# Minibinder mutations against chorismate pyruvate-lyase

The target is chorismate pyruvate-lyase from Pseudomonadota.

Target sequence: MSHPALTQLRALRYLDAIPALEPQLLEWLLLEDSMTKRFEQQGKKVTVTLIREGFVTPDEIAEERDHLPDEARYWLREILLCADGEPWLAGRTVVPESTLSGPELALQKLGSTPLGRYLFTSSTLTRDFIDIGRHEQLWGRRSRLRLGGKPLMLTELFLPASPLY

Starting binder sequence: SRIRRRLIRQAYRLFDILYRNFPDFRRFFDYFRRSGSGDVRRLRIQYRLVRNRYRRNRPRRPDPRVDAILREIRDIIRRLRQLQ

All structures and outcomes here are computed predictions, with no affinity measurements behind them.

## R27A, R34I and L49F

The design with R27A, R34I and L49F comes out far behind the starting binder, the first baseline, in the prediction. In the baseline, R27 hydrogen-bonds to the backbone of target D16, R34 grazes target A20, and L49 sits against target I18 and L30. Alanine cannot make that bond and phenylalanine may crowd the hydrophobic patch, but no reliable pose emerges to show which matters.

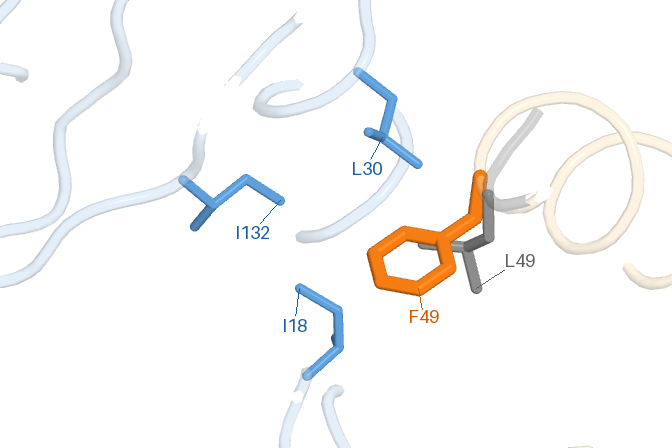
L49F near target I18, L30 and I132, overlaid on the baseline pose, with the old side chain gray, the new one orange and target residues blue. Throughout, dashed lines are the polar contacts of just the one model drawn; a bond that most other predictions lack is treated as absent in the text.

## R27F, R34I and R44Y

Combining R27F, R34I and R44Y puts the design behind in the prediction. Its placement on the target is uncertain. Phenylalanine cannot reproduce R27's bond to target D16, and tyrosine lacks the charge for R44's salt bridge with target E27, so lost polar contacts are a plausible cause.

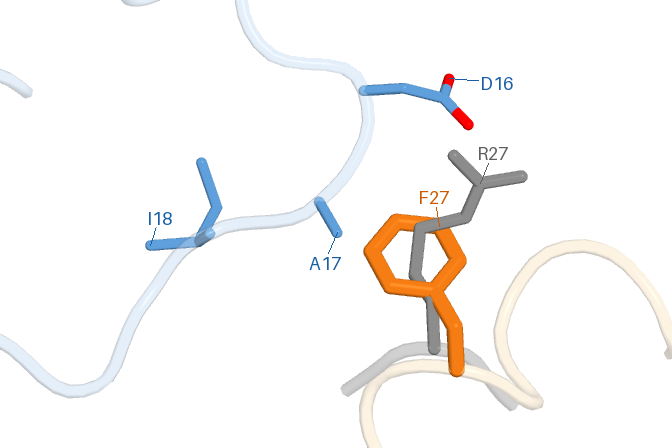
R27F overlaid on the baseline pose, beside target D16, A17 and I18.

## G38N and R41L

G38N with R41L finishes about level with the baseline and is not kept. Binder loop position 38 makes no lasting contact either way. On helix 3, L41 gives up arginine's salt bridge to target E27 but lies against target P23, Q24 and E27. Binder R48 picks up a bridge to E27, which may offset the loss.

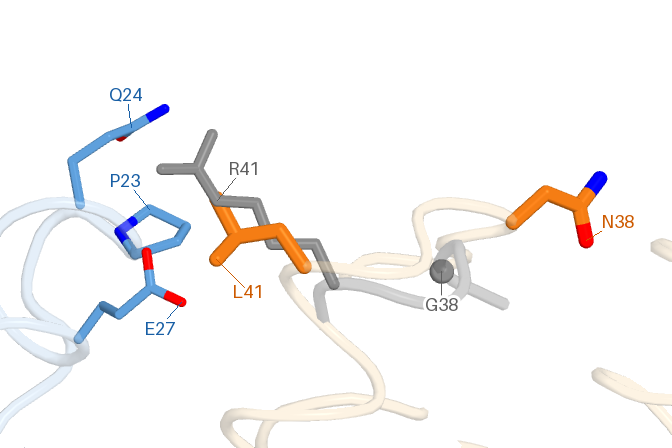
R41L and G38N, with target P23, Q24 and E27.

## I45R and R48D

With I45R and R48D, the prediction puts the design far behind. No dependable pose is found. Baseline I45 rests on target P23, L26 and E27, and R48 on target L30. The mutations probably force a charge into a largely hydrophobic contact and place an aspartate near the acidic E27.

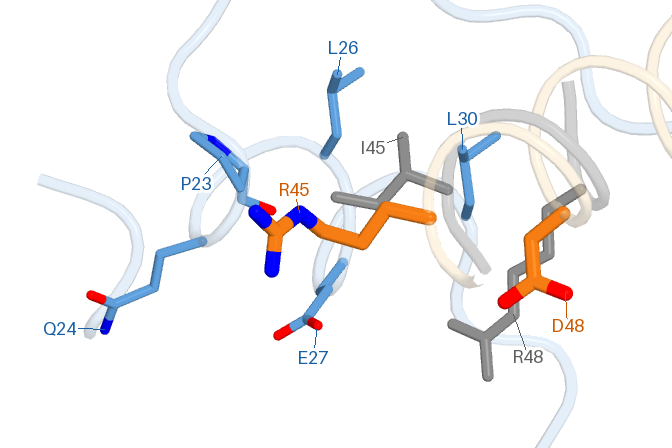
I45R and R48D overlaid on the baseline pose, with target P23, Q24, L26, E27 and L30.

## F28L, R44Q and R56W

F28L, R44Q and R56W together come out well behind in the prediction. Baseline F28 only brushes target I18, but R44 pairs with target E27, and R56 pairs with target D131 while leaning on F129. Removing these positive charges may explain why the model cannot place the binder with confidence.

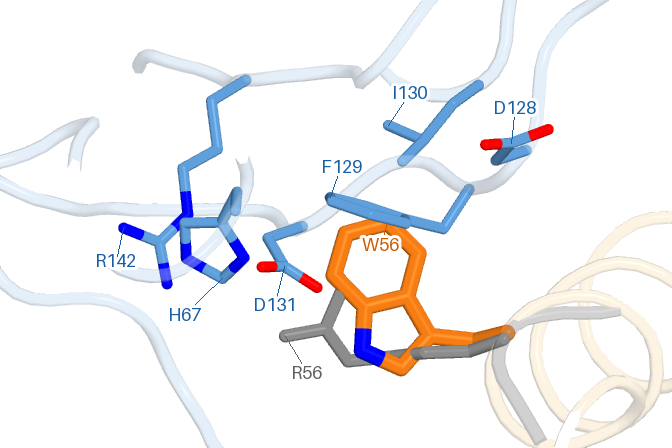
R56W overlaid on the baseline pose, among target H67, D128, F129, I130, D131 and R142.

## L49W and N52V

The design carrying L49W and N52V falls far behind in the prediction. Its pose is unresolved. Tryptophan may be too bulky for L49's place against target I18 and L30, and valine has no side-chain amide to preserve N52's hydrogen bond to the backbone of target I130.

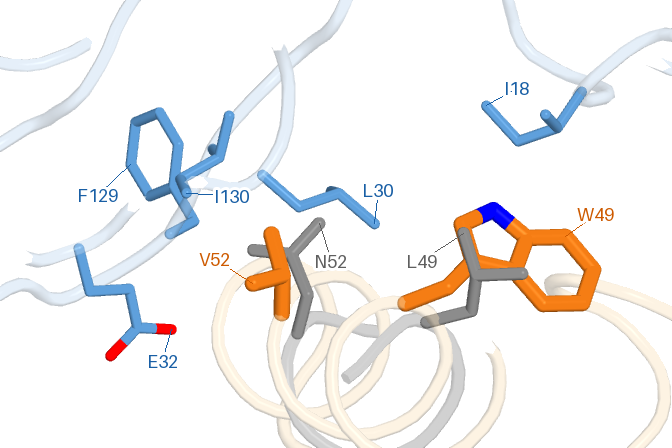
L49W and N52V overlaid on the baseline pose, with target I18, L30, E32, F129 and I130.

## S35F

S35F alone leaves the prediction essentially unchanged, and the baseline stays. The serine on binder helix 2 has no regular contact, and the phenylalanine only just reaches target P23, apparently too lightly to matter. Binder Y31 also gains a hydrogen bond to the backbone of target L21.

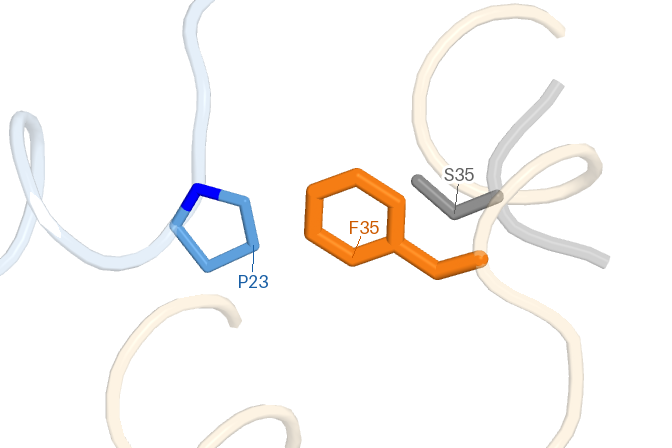
S35F beside target P23.

## R27Q, S35F and R48L

R27Q, S35F and R48L come out ahead in the prediction, and this design becomes the baseline. Q27 hydrogen-bonds to the backbone of target I18, where arginine reached D16. L48 keeps the contact with target L30, now with a fully nonpolar side chain, while F35 skims target L21 and P23. Since S35F alone changes little, the gain probably involves one or both other mutations.

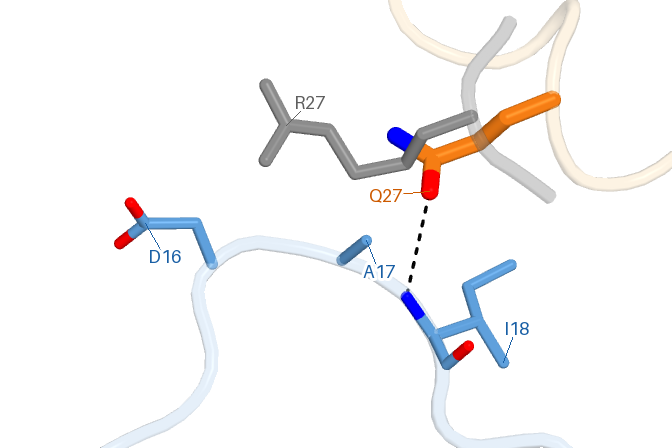
R27Q with target D16, A17 and I18.

## R51K, R55K and R56L

The prediction places R51K, R55K and R56L far behind the new baseline. There, R51 and R55 form salt bridges with target E32, and R56 with target D131. Lysine keeps the charge but changes reach and hydrogen-bond geometry, and leucine drops the charge altogether. Without a trustworthy pose, these effects cannot be separated.

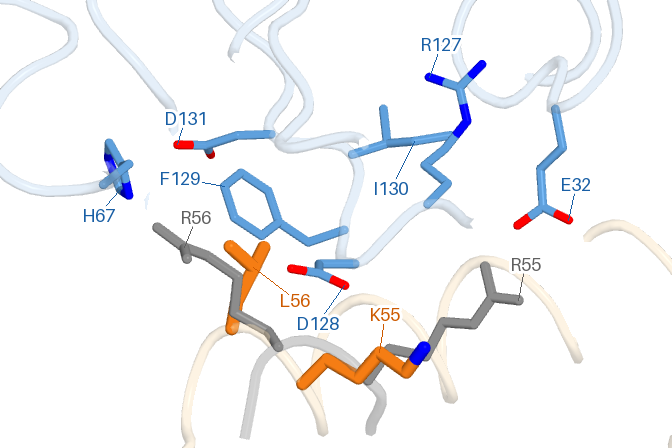
R56L and R55K, with target E32, H67 and the stretch from R127 to D131.

## R42T and R74K

R42T plus R74K moves the design ahead in the prediction, and both are carried forward. Where R42 hardly meets target P23, the compact threonine settles against its ring. Position 74, on binder helix 4, makes no consistent contact before or after. The contacts point to T42, though it is not tested alone.

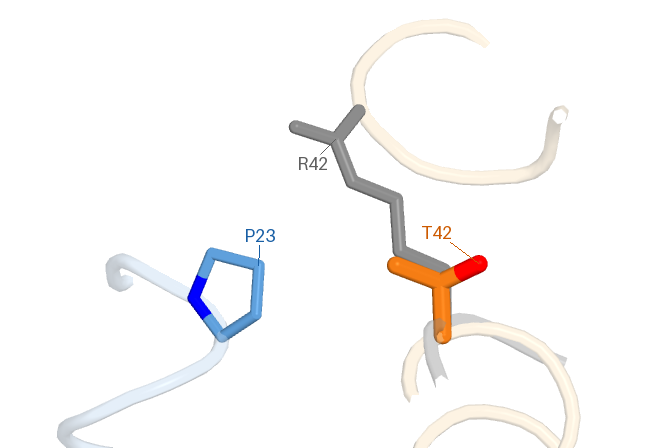
R42T against target P23.

## R41V and P59Q

With R41V and P59Q, the design comes out far behind in the prediction. R41 lies on target Q24 and pairs with E27, whereas valine only grazes E27, seemingly too short to replace the lost bridge with packing. Position 59 stays out of steady contact, and binder R55 loses a hydrogen bond to the backbone of target R127.

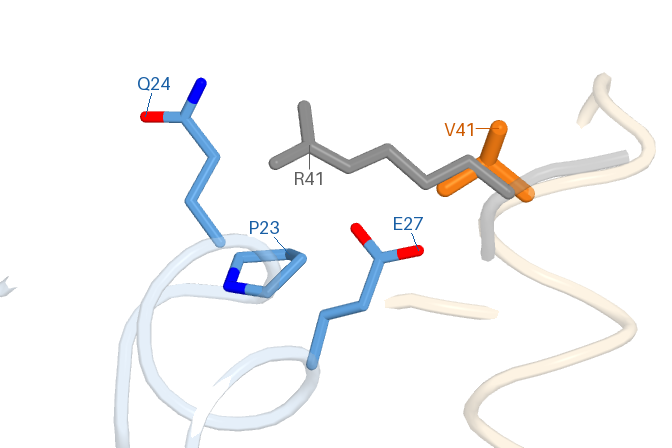
R41V with target P23, Q24 and E27.

## R41L and I45V

Pairing R41L with I45V brings the design out ahead in the prediction, making it the baseline. L41 trades the salt bridge for packing across target P23, Q24 and E27. V45 keeps isoleucine's contacts with target P23 and L26 and adds E27. R41L gave no gain alongside G38N, so its value may depend on its neighbors, perhaps including the smaller residue one helical turn away.

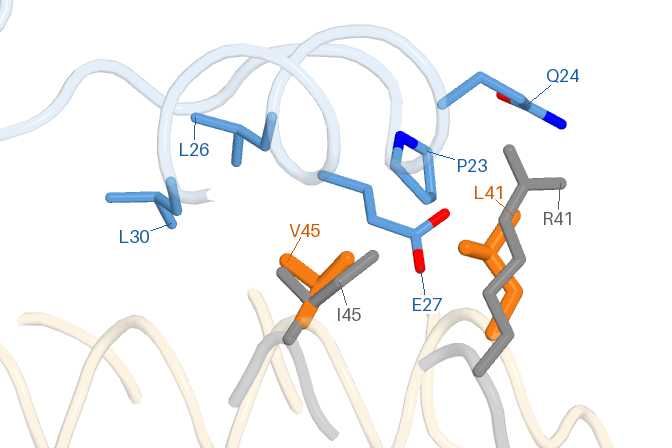
I45V and R41L, with target P23, Q24, L26, E27 and L30.

## Y31M, R44H and N52I

Y31M, R44H and N52I leave the design behind in the prediction. Y31 rests on target A20 and L26 and bonds to the L21 backbone, while methionine holds no stable contact. H44 reduces the salt bridge with target E27 to a hydrogen bond. I52 abandons target I130, backbone bond included, for L30. The new packing appears not to repay these losses.

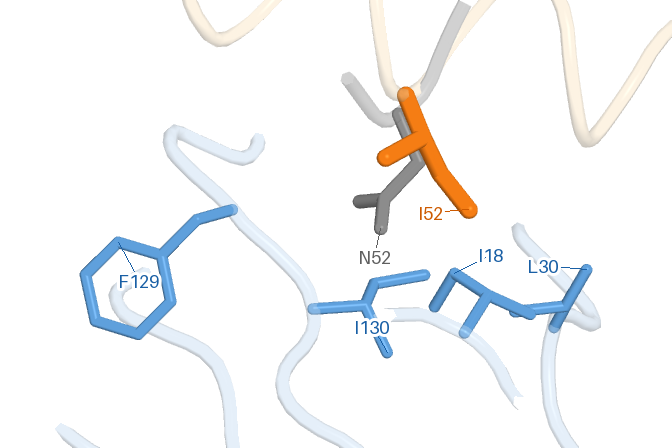
N52I among target I18, L30, F129 and I130.

## L41D and R51K

L41D with R51K comes out a long way behind in the prediction. Aspartate replaces leucine's packing with a negative charge next to target E27, and binder Y31 loses its hold on target L21 and L26. K51 still pairs with target E32, so repulsion and lost packing at position 41 are the likelier cause.

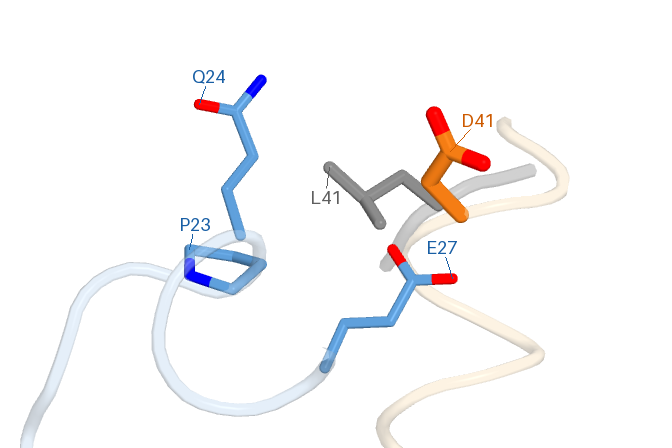
L41D near target P23, Q24 and E27.

## R51Y

On its own, R51Y comes out ahead in the prediction and joins the baseline. Tyrosine gives up the salt bridge with target E32 and only brushes that residue, so its own contacts do not explain the gain. The benefit may be indirect, as binder F35 now meets target E22 and binder R55 lies against target R127 despite their like charges.

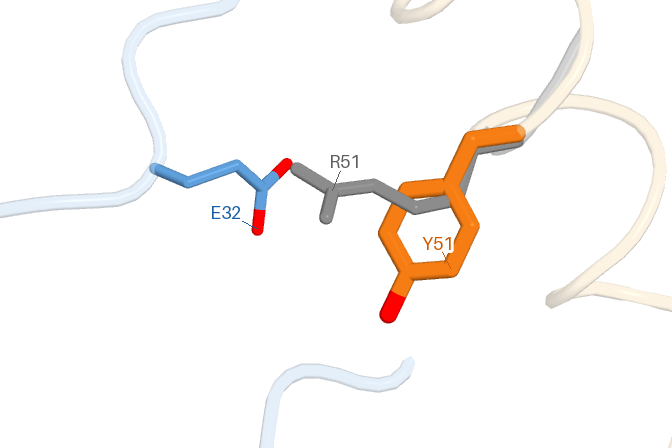
R51Y beside target E32.

## L41V and N52D

The L41V and N52D design lands far behind in the prediction. It has no credible pose. Valine probably cannot span target P23, Q24 and E27 as leucine does. Aspartate lacks the donor group of N52, which bonds to the backbone of target I130, and adds a negative charge facing an acidic surface.

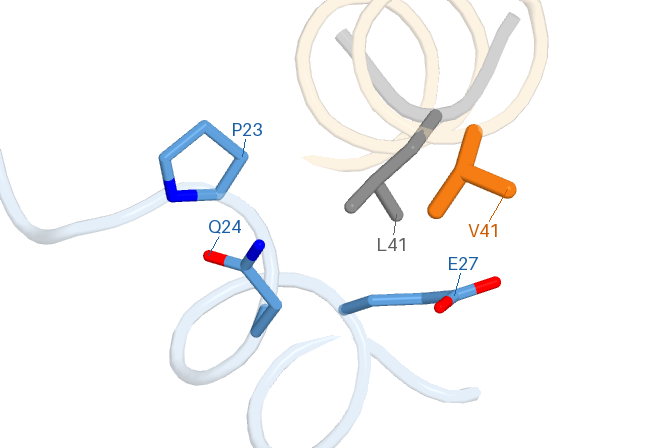
L41V overlaid on the baseline pose, with target P23, Q24 and E27.

## R20D, D24I and L49I

Together, R20D, D24I and L49I come out far behind in the prediction. Binder positions 20 and 24 have no persistent target contact, though they could affect the fold. I49 retains target I18 and L30 but loses L26, and binder Y31 shifts its backbone bonding from target L21 to I18 and P19. Leucine's shape may fit this patch better than an isomer branched close to the backbone.

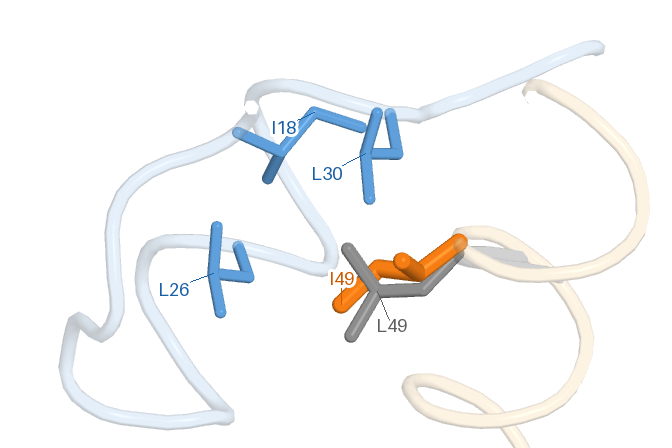
L49I with target I18, L26 and L30.

## Y31M and L41Y

In the prediction, Y31M with L41Y ends up well behind. The model finds no convincing pose. Methionine lacks the ring and hydroxyl with which Y31 engages target A20, L21 and L26, and tyrosine may be too large for L41's place over target P23, Q24 and E27.

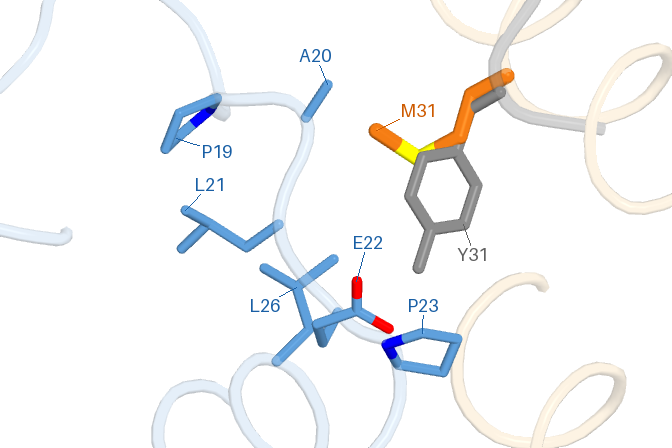
Y31M with target P19, A20, L21, E22, P23 and L26.

## What the predictions favor

The best design carries R27Q, S35F, R41L, R42T, I45V, R48L, R51Y and R74K. It comes out far ahead of the starting binder in the prediction, with a confidently modelled interface.

Final binder sequence: SRIRRRLIRQAYRLFDILYRNFPDFRQFFDYFRRFGSGDVLTLRVQYLLVYNRYRRNRPRRPDPRVDAILREIKDIIRRLRQLQ

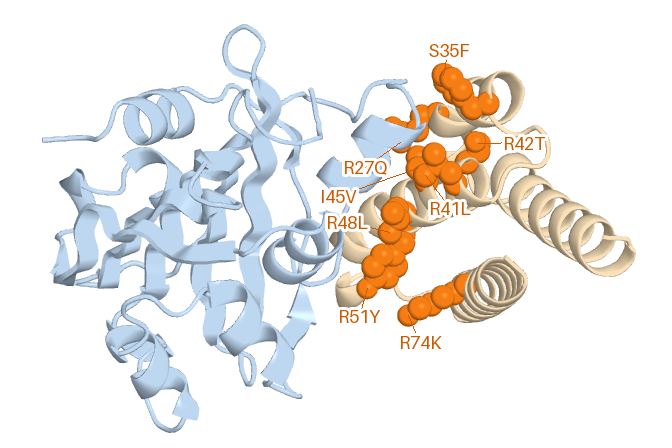
The final complex, with the target pale blue, the binder pale orange and side chains that differ from the start as orange spheres.

The predictions favor an aliphatic face on binder helix 3, with L41, V45, L48 and L49 covering target I18 and the helical stretch from P23 to L30. From helix 2, Y31 supplies ring packing and a bond to the backbone of target L21, and F35 adds contact with target E22 and P23.

Around this core, they favor an amide at binder position 52 for the backbone of target I130, and arginines at 44, 55 and 56 for target E27, E32 and D131. Not every salt bridge is needed, since the best design has leucine at 41 and tyrosine at 51.

They disfavor aspartate at binder positions 41, 48 and 52, arginine at 45, valine or tyrosine at 41, methionine at 31, and phenylalanine, tryptophan or isoleucine at 49. Each of these is tested only alongside other mutations, so its individual cost remains an inference.